The target was ribosomal RNA large subunit methyltransferase H.

Target sequence: MRIRLLAVGRVRDPSLRRACDGYASRIGRYLRFVADETRDAGRPDTDADAARRSEAQTLLRSVGSSDVVVALTRAGEAVTSEGLAHRLEGWQVAARDVSFVIGGAHGLADSVLERADVQLSLSAFTLTHELARLVLLEQLYRACTILRGEPYHKGSGR

Starting minibinder sequence: SSQEEENAEFYVEVLEAVMAYFRRQAARLRRKGTPRHLRLARKAERAVKIFRQMKEAVEAGSLDGSDRIWDEAAQIPGFDFDVYDN

Computed backbone of the complex, before any changes:
């Protein structure tokens, strides 16, 4: 069973990228984890719908036909850290490969949302795509620590 | 333990990265200068203060701030994605 993060575009901020890499490395201690980026539309004045469709084609080609696809959207189901841990455990038991998908600046096209088996919301507030990636990685790491009963930070060990 | 120390160092690094990001966003928003952008800049600056307090708590070995990094971030009134259109 493999968990994949598939995000449109790149994290341009070097400090945010290091933080994302650090969480990805930590997740990899618990499960097989891969973080991948797909090319954004790259056209600043392009119709937002056209950008979303172009990015969706690349995303959909990258996900496995048998993958559980989890789309990150503001309108998705809000979930607690314990709820995410519960879902992750269920996918591990079912031996399902999972792809978490984050859109670029224009969000996700309807075709991606239609493919998604689950739509989740990470927070009530609006995030840039760079922060959404960092938040997802932190939440996945937290879910891993919950499943193992391990402290997440220095003081949580009491 | 050395694992707890290593994790604390990582959490401080993450908090510093997030603070730097919000500082850059606030500066960009202030350069745009409309009343809406200035309101959003102040929200970003408030976020920096919250994350600084969390960083100080982690550095002091406190439990109170670091396991809630993103839960507390969720309480900050959201950024409007429109402010990233240039």
């Amino acid at each position: 069973m493999r968990i994949r993060l598939l995000a449109v575009g790149r994290v341009r901020d070097p400090s945010l990228r290091r933080a994302c890499d650090g969480y990805a490395s930590r997740i990899g201690r618990y499960l097989r984890f891969v973080a991948d980026e797909t090319r954004d539309a790259g056209r600043p004045d392009t119709d937002a719908d056209a950008a979303r469709r172009s990015e969706a084609q690349t995303l959909l080609r990258s996900v496995g036909s048998s993958d559980v696809v989890v789309a990150l959207t503001r309108a998705g189901e809000a979930v607690t850290s314990e709820g995410l841990a519960h879902r992750l455990e269920g996918w591990q038991v079912a031996a399902r490969d999972v792809s978490f998908v984050i859109g670029g600046a224009h969000g996700l096209a309807d075709s991606v949302l239609e493919r998604a088996d689950v739509q989740l919301s990470l927070s009530a507030f609006t995030l840039t795509h760079e922060l959404a990636r960092l938040v997802l990685l932190e939440q996945l790491y937290r879910a891993c620590t919950i499943l193992r009963g391990e402290p997440y930070h220095k003081g949580s060990g009491r | 333990s050395s694992q707890e120390e290593e994790n604390a160092e990582f959490y401080v690094e993450v908090l510093e990265a997030v603070m730097a990001y919000f500082r850059r966003q606030a500066a960009r928003l202030r350069r745009k200068g409309t009343p809406r952008h200035l309101r959003l800049a102040r929200k970003a600056e408030r976020a920096v203060k919250i994350f600084r307090q969390m960083k100080e708590a982690v550095e002091a070995g406190s439990l109170d701030g670091s396991d809630r990094i993103w839960d507390e971030a969720a309480q900050i009134p959201g950024f409007d994605f429109d402010v990233y259109d240039n």

All structures and outcomes below reflect a computational prediction of the interface, not a laboratory measurement.

The first candidate had phenylalanine in place of Asp80, a binder loop residue that grazed target Thr126. Carrying this mutation, the binder formed a predicted interaction about as strong as that of its parent, the best design so far. The ring lay against target Thr126 and Leu127, but binder Leu63 left target Gly155, perhaps offsetting the gain. The mutation was not kept.

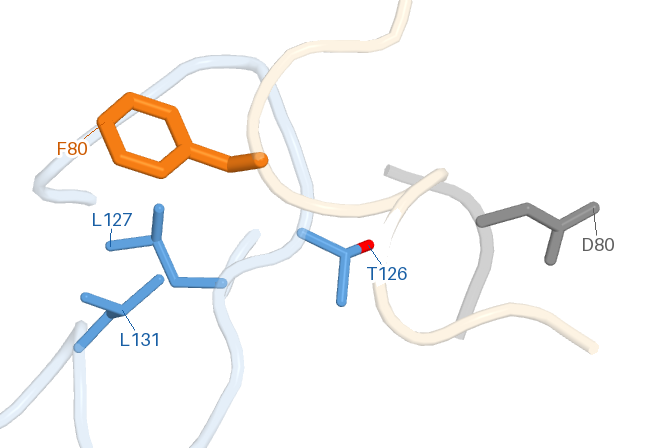
Phenylalanine (orange) in place of Asp80 (gray), with target Thr126, Leu127 and Leu131 (blue). Only one of the repeated predictions is pictured each time, with dashes for its possible hydrogen bonds; only those that persist from model to model count as bonds in the text.

Serine in place of Asp80 put a small, neutral group at the same site beside target Thr126. If this change was made, binding was expected to be comparable, and aspartate stayed. The pose shifted, serine brushed target Phe125, and the Leu63 contact was again lost. Position 80 appeared tolerant of changes in size and charge.

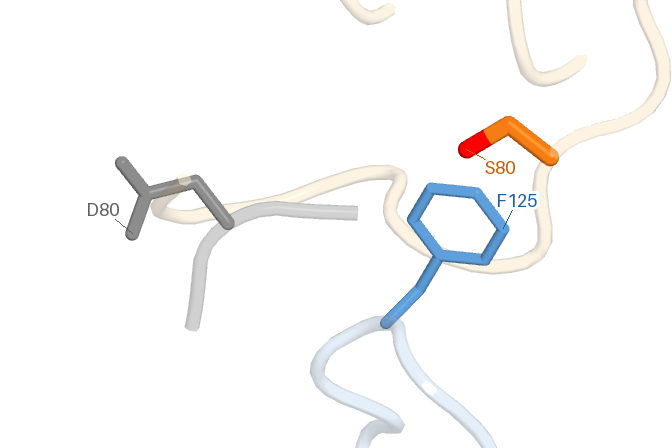
Serine in place of Asp80, with target Phe125.

Two mutations in helix 1 came together: alanine in place of Gln3, which skimmed target Arg29, and tryptophan in place of Arg24, which formed a salt bridge with target Asp13. Introducing them lowered the predicted affinity, and both were dropped. Neither new residue held a contact, although the shifted binder gained hydrogen bonds elsewhere. Losing the charge pair was a plausible cause, but the mutations were not tested separately.

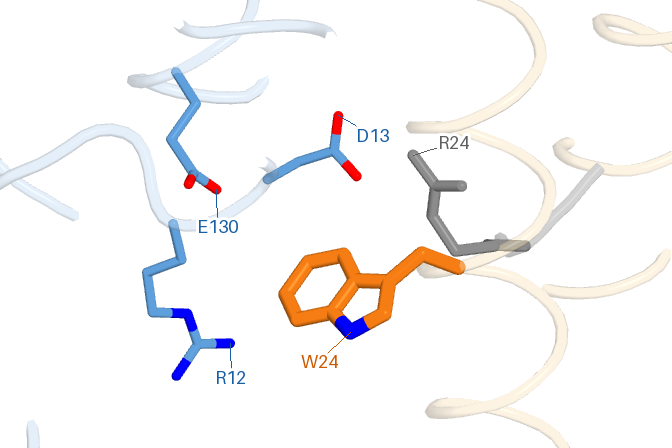
Tryptophan in place of Arg24, with target Arg12, Asp13 and Glu130.

Aspartate in place of Asn7 altered a helix 1 residue in slight contact with target Arg26, Arg29 and Tyr141. With it, the modelled complex seemed more tightly bound, and this candidate became the parent. Asp7 formed a salt bridge with Arg26, hydrogen-bonded to Tyr141 and packed against target Tyr141 and Tyr152. As the pose shifted, some packing was lost, but binder Gln3 gained hydrogen bonds to target Tyr30 and Glu150, and binder Glu4 met target Pro151. The benefit may have come from this reseating of the helix as well as from the charge.

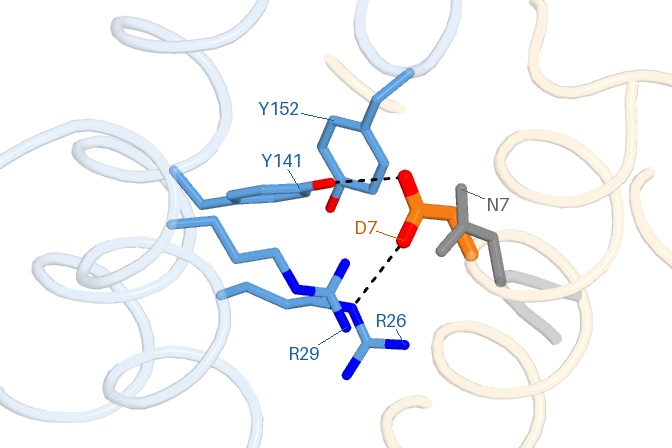
Aspartate in place of Asn7, with target Arg26, Arg29, Tyr141 and Tyr152.

Further along helix 1, alanine in place of Val18 shortened a side chain that lightly touched target Leu16 and Leu134. This binder was predicted to underperform the parent and was discarded. Alanine made no lasting contact and the pose moved, suggesting that valine filled useful space near the two leucines.

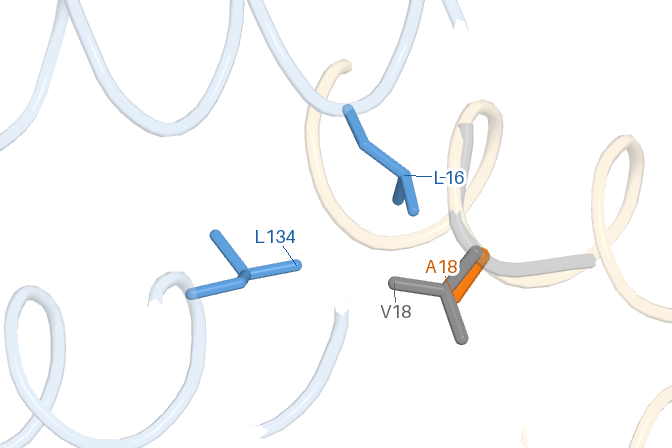
Alanine in place of Val18, with target Leu16 and Leu134.

Asparagine in place of Gln3 changed the residue now hydrogen-bonded to target Tyr30 and Glu150. Carrying it, the binder formed a weaker computed interaction than the parent, so glutamine remained. Both bonds disappeared, as did contacts from binder helix 3 to target Arg142 and His153. Being one carbon shorter, asparagine probably could not bring its amide within reach.

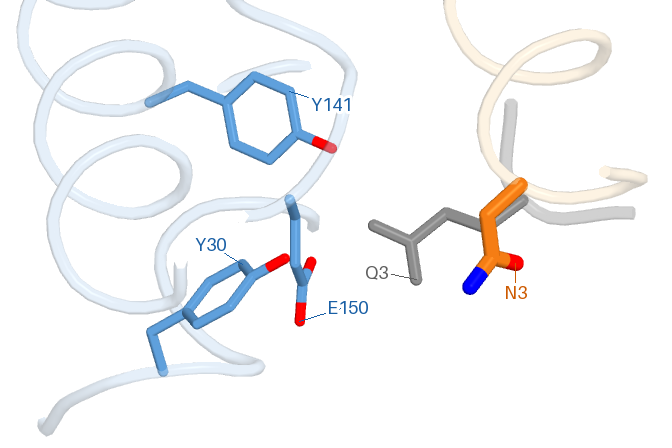
Asparagine in place of Gln3, with target Tyr30, Tyr141 and Glu150.

The next candidate had glutamine in place of Gly61, a loop residue without a stable target contact. With that substitution made, binding was predicted to be comparable, and the parent stood. Glutamine found no partner either, which probably explained the result; the loss of a salt bridge between binder Glu6 and target Arg29 had no evident cost.

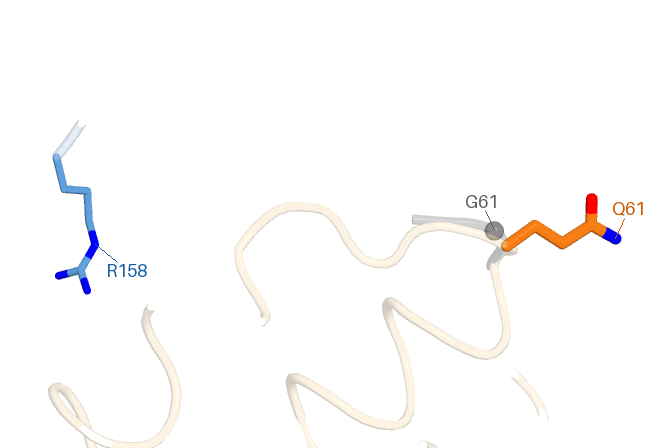
Glutamine in place of Gly61, with target Arg158.

Tyrosine in place of Phe81 added a hydroxyl to a loop residue resting on target Thr126 and Leu127. Introducing it reduced the modelled affinity, and it was rejected. The ring now only grazed Leu127, the pose shifted, and binder Ser66 and Asp67 lost contacts with target Arg142. The hydroxyl may have been too bulky or too polar for this largely hydrophobic patch.

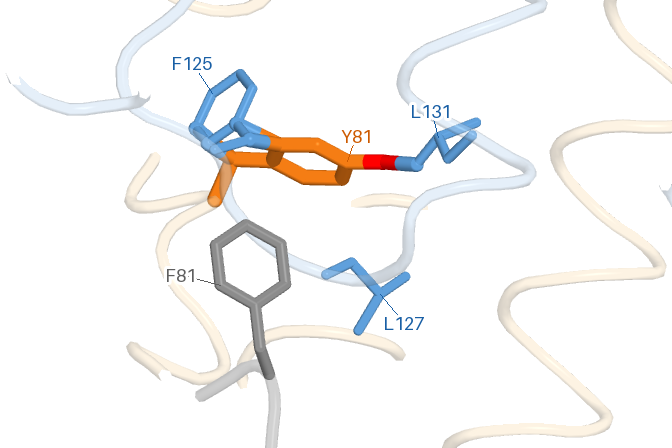
Tyrosine in place of Phe81, with target Phe125, Leu127 and Leu131.

In helix 3, valine in place of Ala74 enlarged a residue seated against target Phe125. The predicted complex seemed about as tightly bound, and alanine was retained. Valine only brushed target Ser123 and Phe125, while binder Trp70 gained packing against target Leu131. The branched side chain apparently fitted no better than a methyl group.

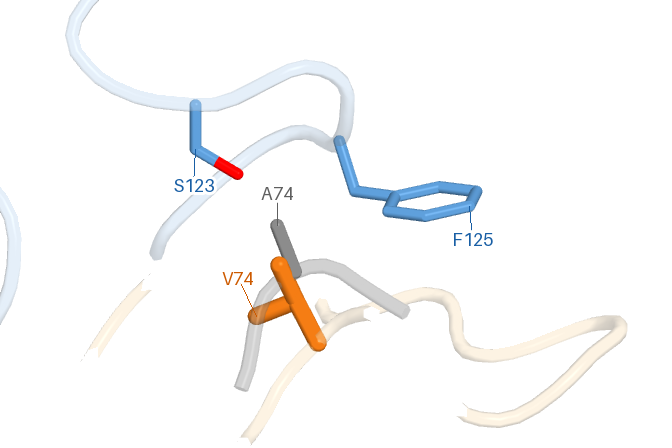
Valine in place of Ala74, with target Ser123 and Phe125.

Another candidate combined asparagine in place of Asp7 with histidine in place of Phe10, both in helix 1. Asp7 had engaged target Arg26, Tyr141 and Tyr152, and Phe10 had covered target Ala19, Gly22, Tyr23 and Arg26. This binder was predicted to fall far short of the parent and was abandoned. Asn7 lost the salt bridge, stayed against Tyr152 and hydrogen-bonded to the backbone of target Pro151. His10 packed against and hydrogen-bonded to Tyr23 and Arg26 but left Ala19 and Gly22, and in the shifted pose binder Gln3 lost its hydrogen bonds. New polar bonds seemingly could not replace the lost contacts, though neither mutation could be blamed alone.

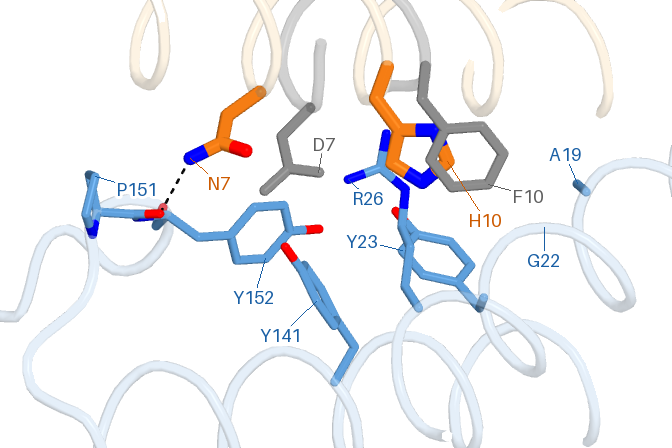
Histidine in place of Phe10 and asparagine in place of Asp7, with target Tyr23, Arg26, Pro151 and Tyr152.

Histidine in place of Gly33, a loop residue with no steady partner, was paired with alanine in place of Ser66, a helix 3 residue hydrogen-bonded to target Arg142. Carrying both, the binder formed a stronger predicted interaction and became the parent. Neither new residue engaged the target. Binder Asp67, however, traded packing against target Arg142 and His153 for a salt bridge with Arg142, and binder Ala73 and Asp80 settled against target Phe125 and Thr126, respectively. Alanine may have stabilized the helix or freed Arg142, but the credit could not be divided between the mutations.

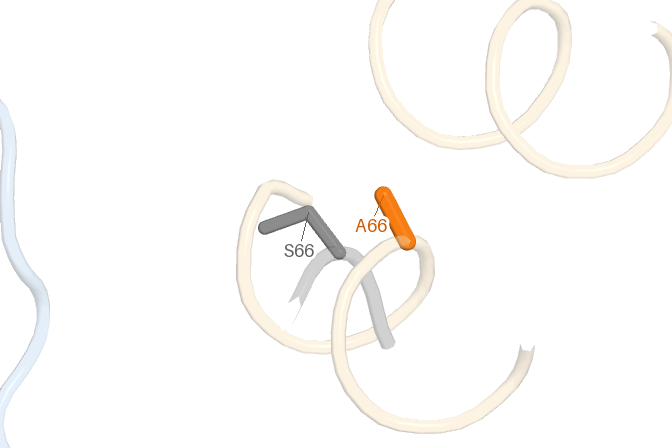
Alanine in place of Ser66, with no target residue near enough to be shown.

Helix 3 next received glycine in place of Asp64, which grazed target Lys154 and Ser156, and tyrosine in place of Asp71, which grazed target Arg158. If both changes were made, binding was expected to be similar, and neither was adopted. The new residues held no contacts, suggesting that the aspartates had contributed little.

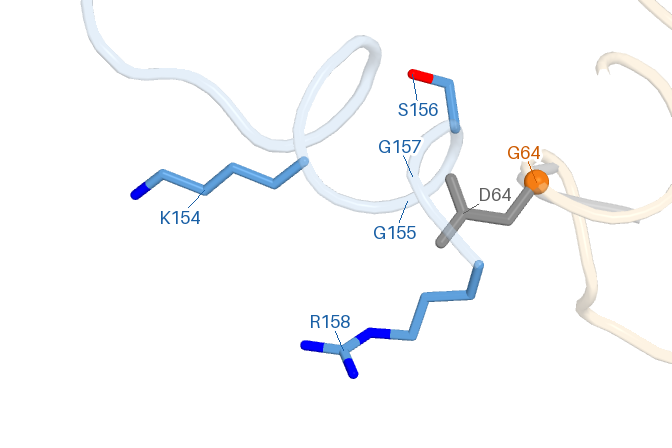
Glycine in place of Asp64, with target Lys154 through Arg158.

Alanine in place of Glu9, which had no regular contact from helix 1, accompanied phenylalanine in place of Tyr84, a loop residue that packed against target Ala105 and Thr128 and hydrogen-bonded to target His129. Introducing the pair roughly preserved the computed affinity, leaving the parent unchanged. Phe84 retained only Thr128, and binder Leu63 reached target Tyr152. The tyrosine hydroxyl appeared dispensable in this setting.

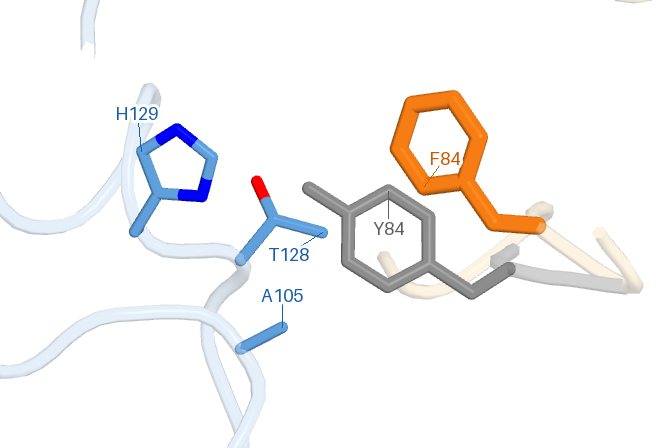
Phenylalanine in place of Tyr84, with target Ala105, Thr128 and His129.

Methionine in place of Ala73 lengthened a helix 3 side chain lying against target Phe125. With it, the modelled complex seemed about as tight, and it was not carried forward. Methionine merely skimmed the ring, so its extra length apparently added no useful packing.

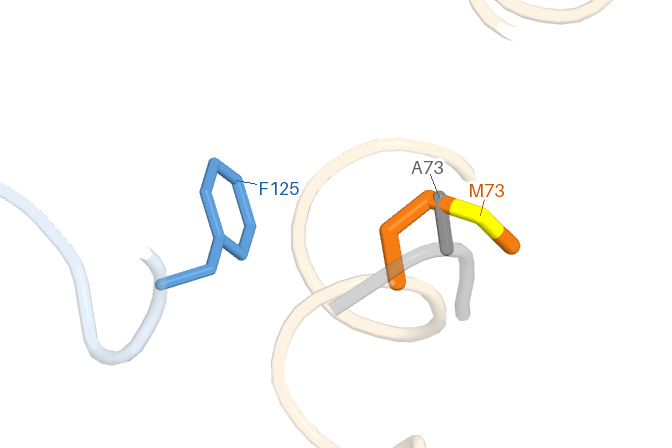
Methionine in place of Ala73, with target Phe125.

Asparagine in place of Asp7, the salt-bridge partner of target Arg26, was then combined with asparagine in place of Asp82, a loop residue lightly touching target Thr126 and Thr128. This binder was predicted to match the parent, which was retained. Asn7 lost the salt bridge but kept the hydrogen bond to target Tyr141 and the packing against target Tyr141 and Tyr152, while Asn82 grazed Thr128. Elsewhere, binder Phe81 lost its backbone hydrogen bond to Thr126, and new contacts included one from binder Tyr84 to target Glu130. The charge at position 7 thus seemed nonessential here, although other changes may have compensated.

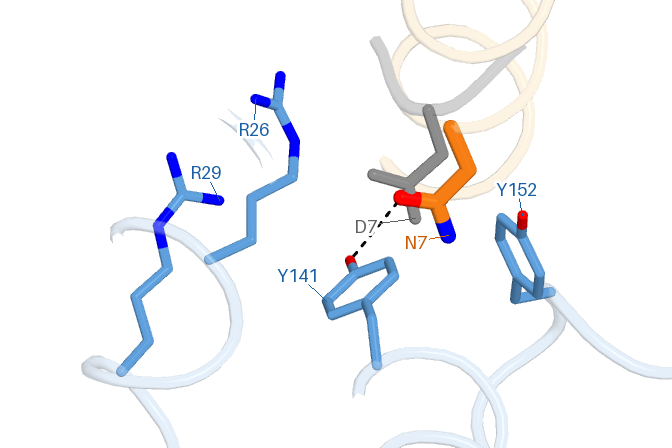
Asparagine in place of Asp7, with target Arg26, Arg29, Tyr141 and Tyr152.

Glycine in place of Phe10 removed the ring lying across target Ala19, Gly22, Tyr23 and Arg26. Carrying it, the binder formed a far weaker predicted interaction than the parent and was set aside. Gly10 made only a backbone hydrogen bond to Tyr23, and the binder also lost the Gln3 hydrogen bonds and the Asp7 salt bridge. The ring probably anchored this end of helix 1, which glycine may also have made more flexible.

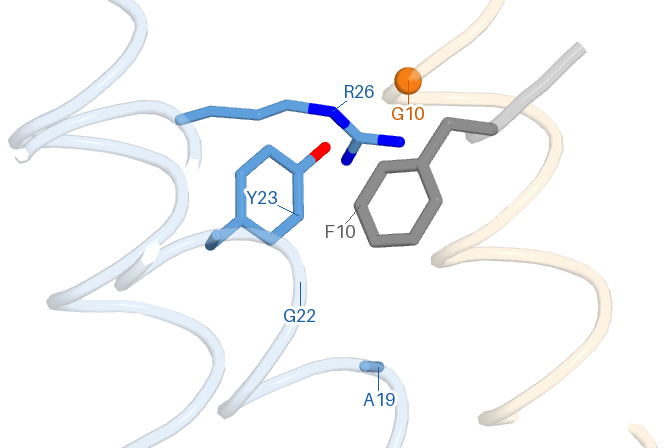
Glycine in place of Phe10, with target Ala19, Gly22, Tyr23 and Arg26.

The best design overall had aspartate in place of Asn7, histidine in place of Gly33 and alanine in place of Ser66. It was predicted to bind far better than the starting design, with a confidently modelled interface.

Final sequence: SSQEEEDAEFYVEVLEAVMAYFRRQAARLRRKHTPRHLRLARKAERAVKIFRQMKEAVEAGSLDGADRIWDEAAQIPGFDFDVYDN

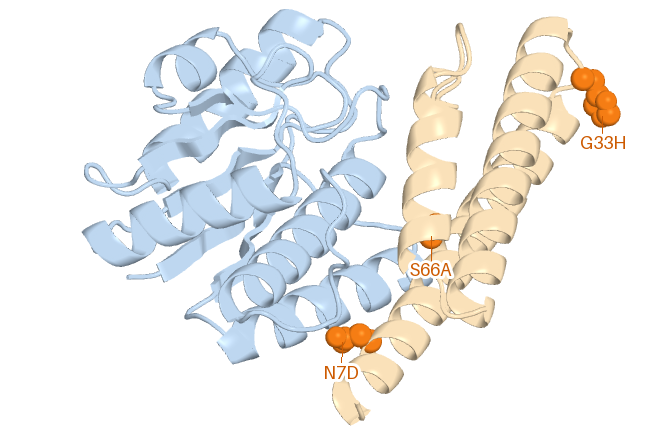
The final complex, with the target in pale blue, the binder in pale orange and the mutated side chains as orange spheres.

In binder helix 1, the predictions favored a hydrophobic aromatic ring at position 10 against the target helix bearing Tyr23, the reach of glutamine at 3 toward target Tyr30 and Glu150, and the bulk of valine at 18. Aspartate at 7 suited target Arg26 and Tyr141, although asparagine was tolerated in one pairing. Salt bridges from binder Arg24 and Asp67 to target Asp13 and Arg142, respectively, added polar support, the latter appearing with the jointly favored His33 and Ala66. Binder Trp70, Ala73, Ala74, Phe79 and Phe81 made a hydrophobic cluster around target Phe125.

The predictions disfavored removing the ring at binder position 10, shortening the side chain at 3 or 18, and adding a hydroxyl at 81, as well as the paired mutations that included histidine at 10 or tryptophan at 24. Larger side chains at 61, 73, 74 and 80 brought no predicted gain.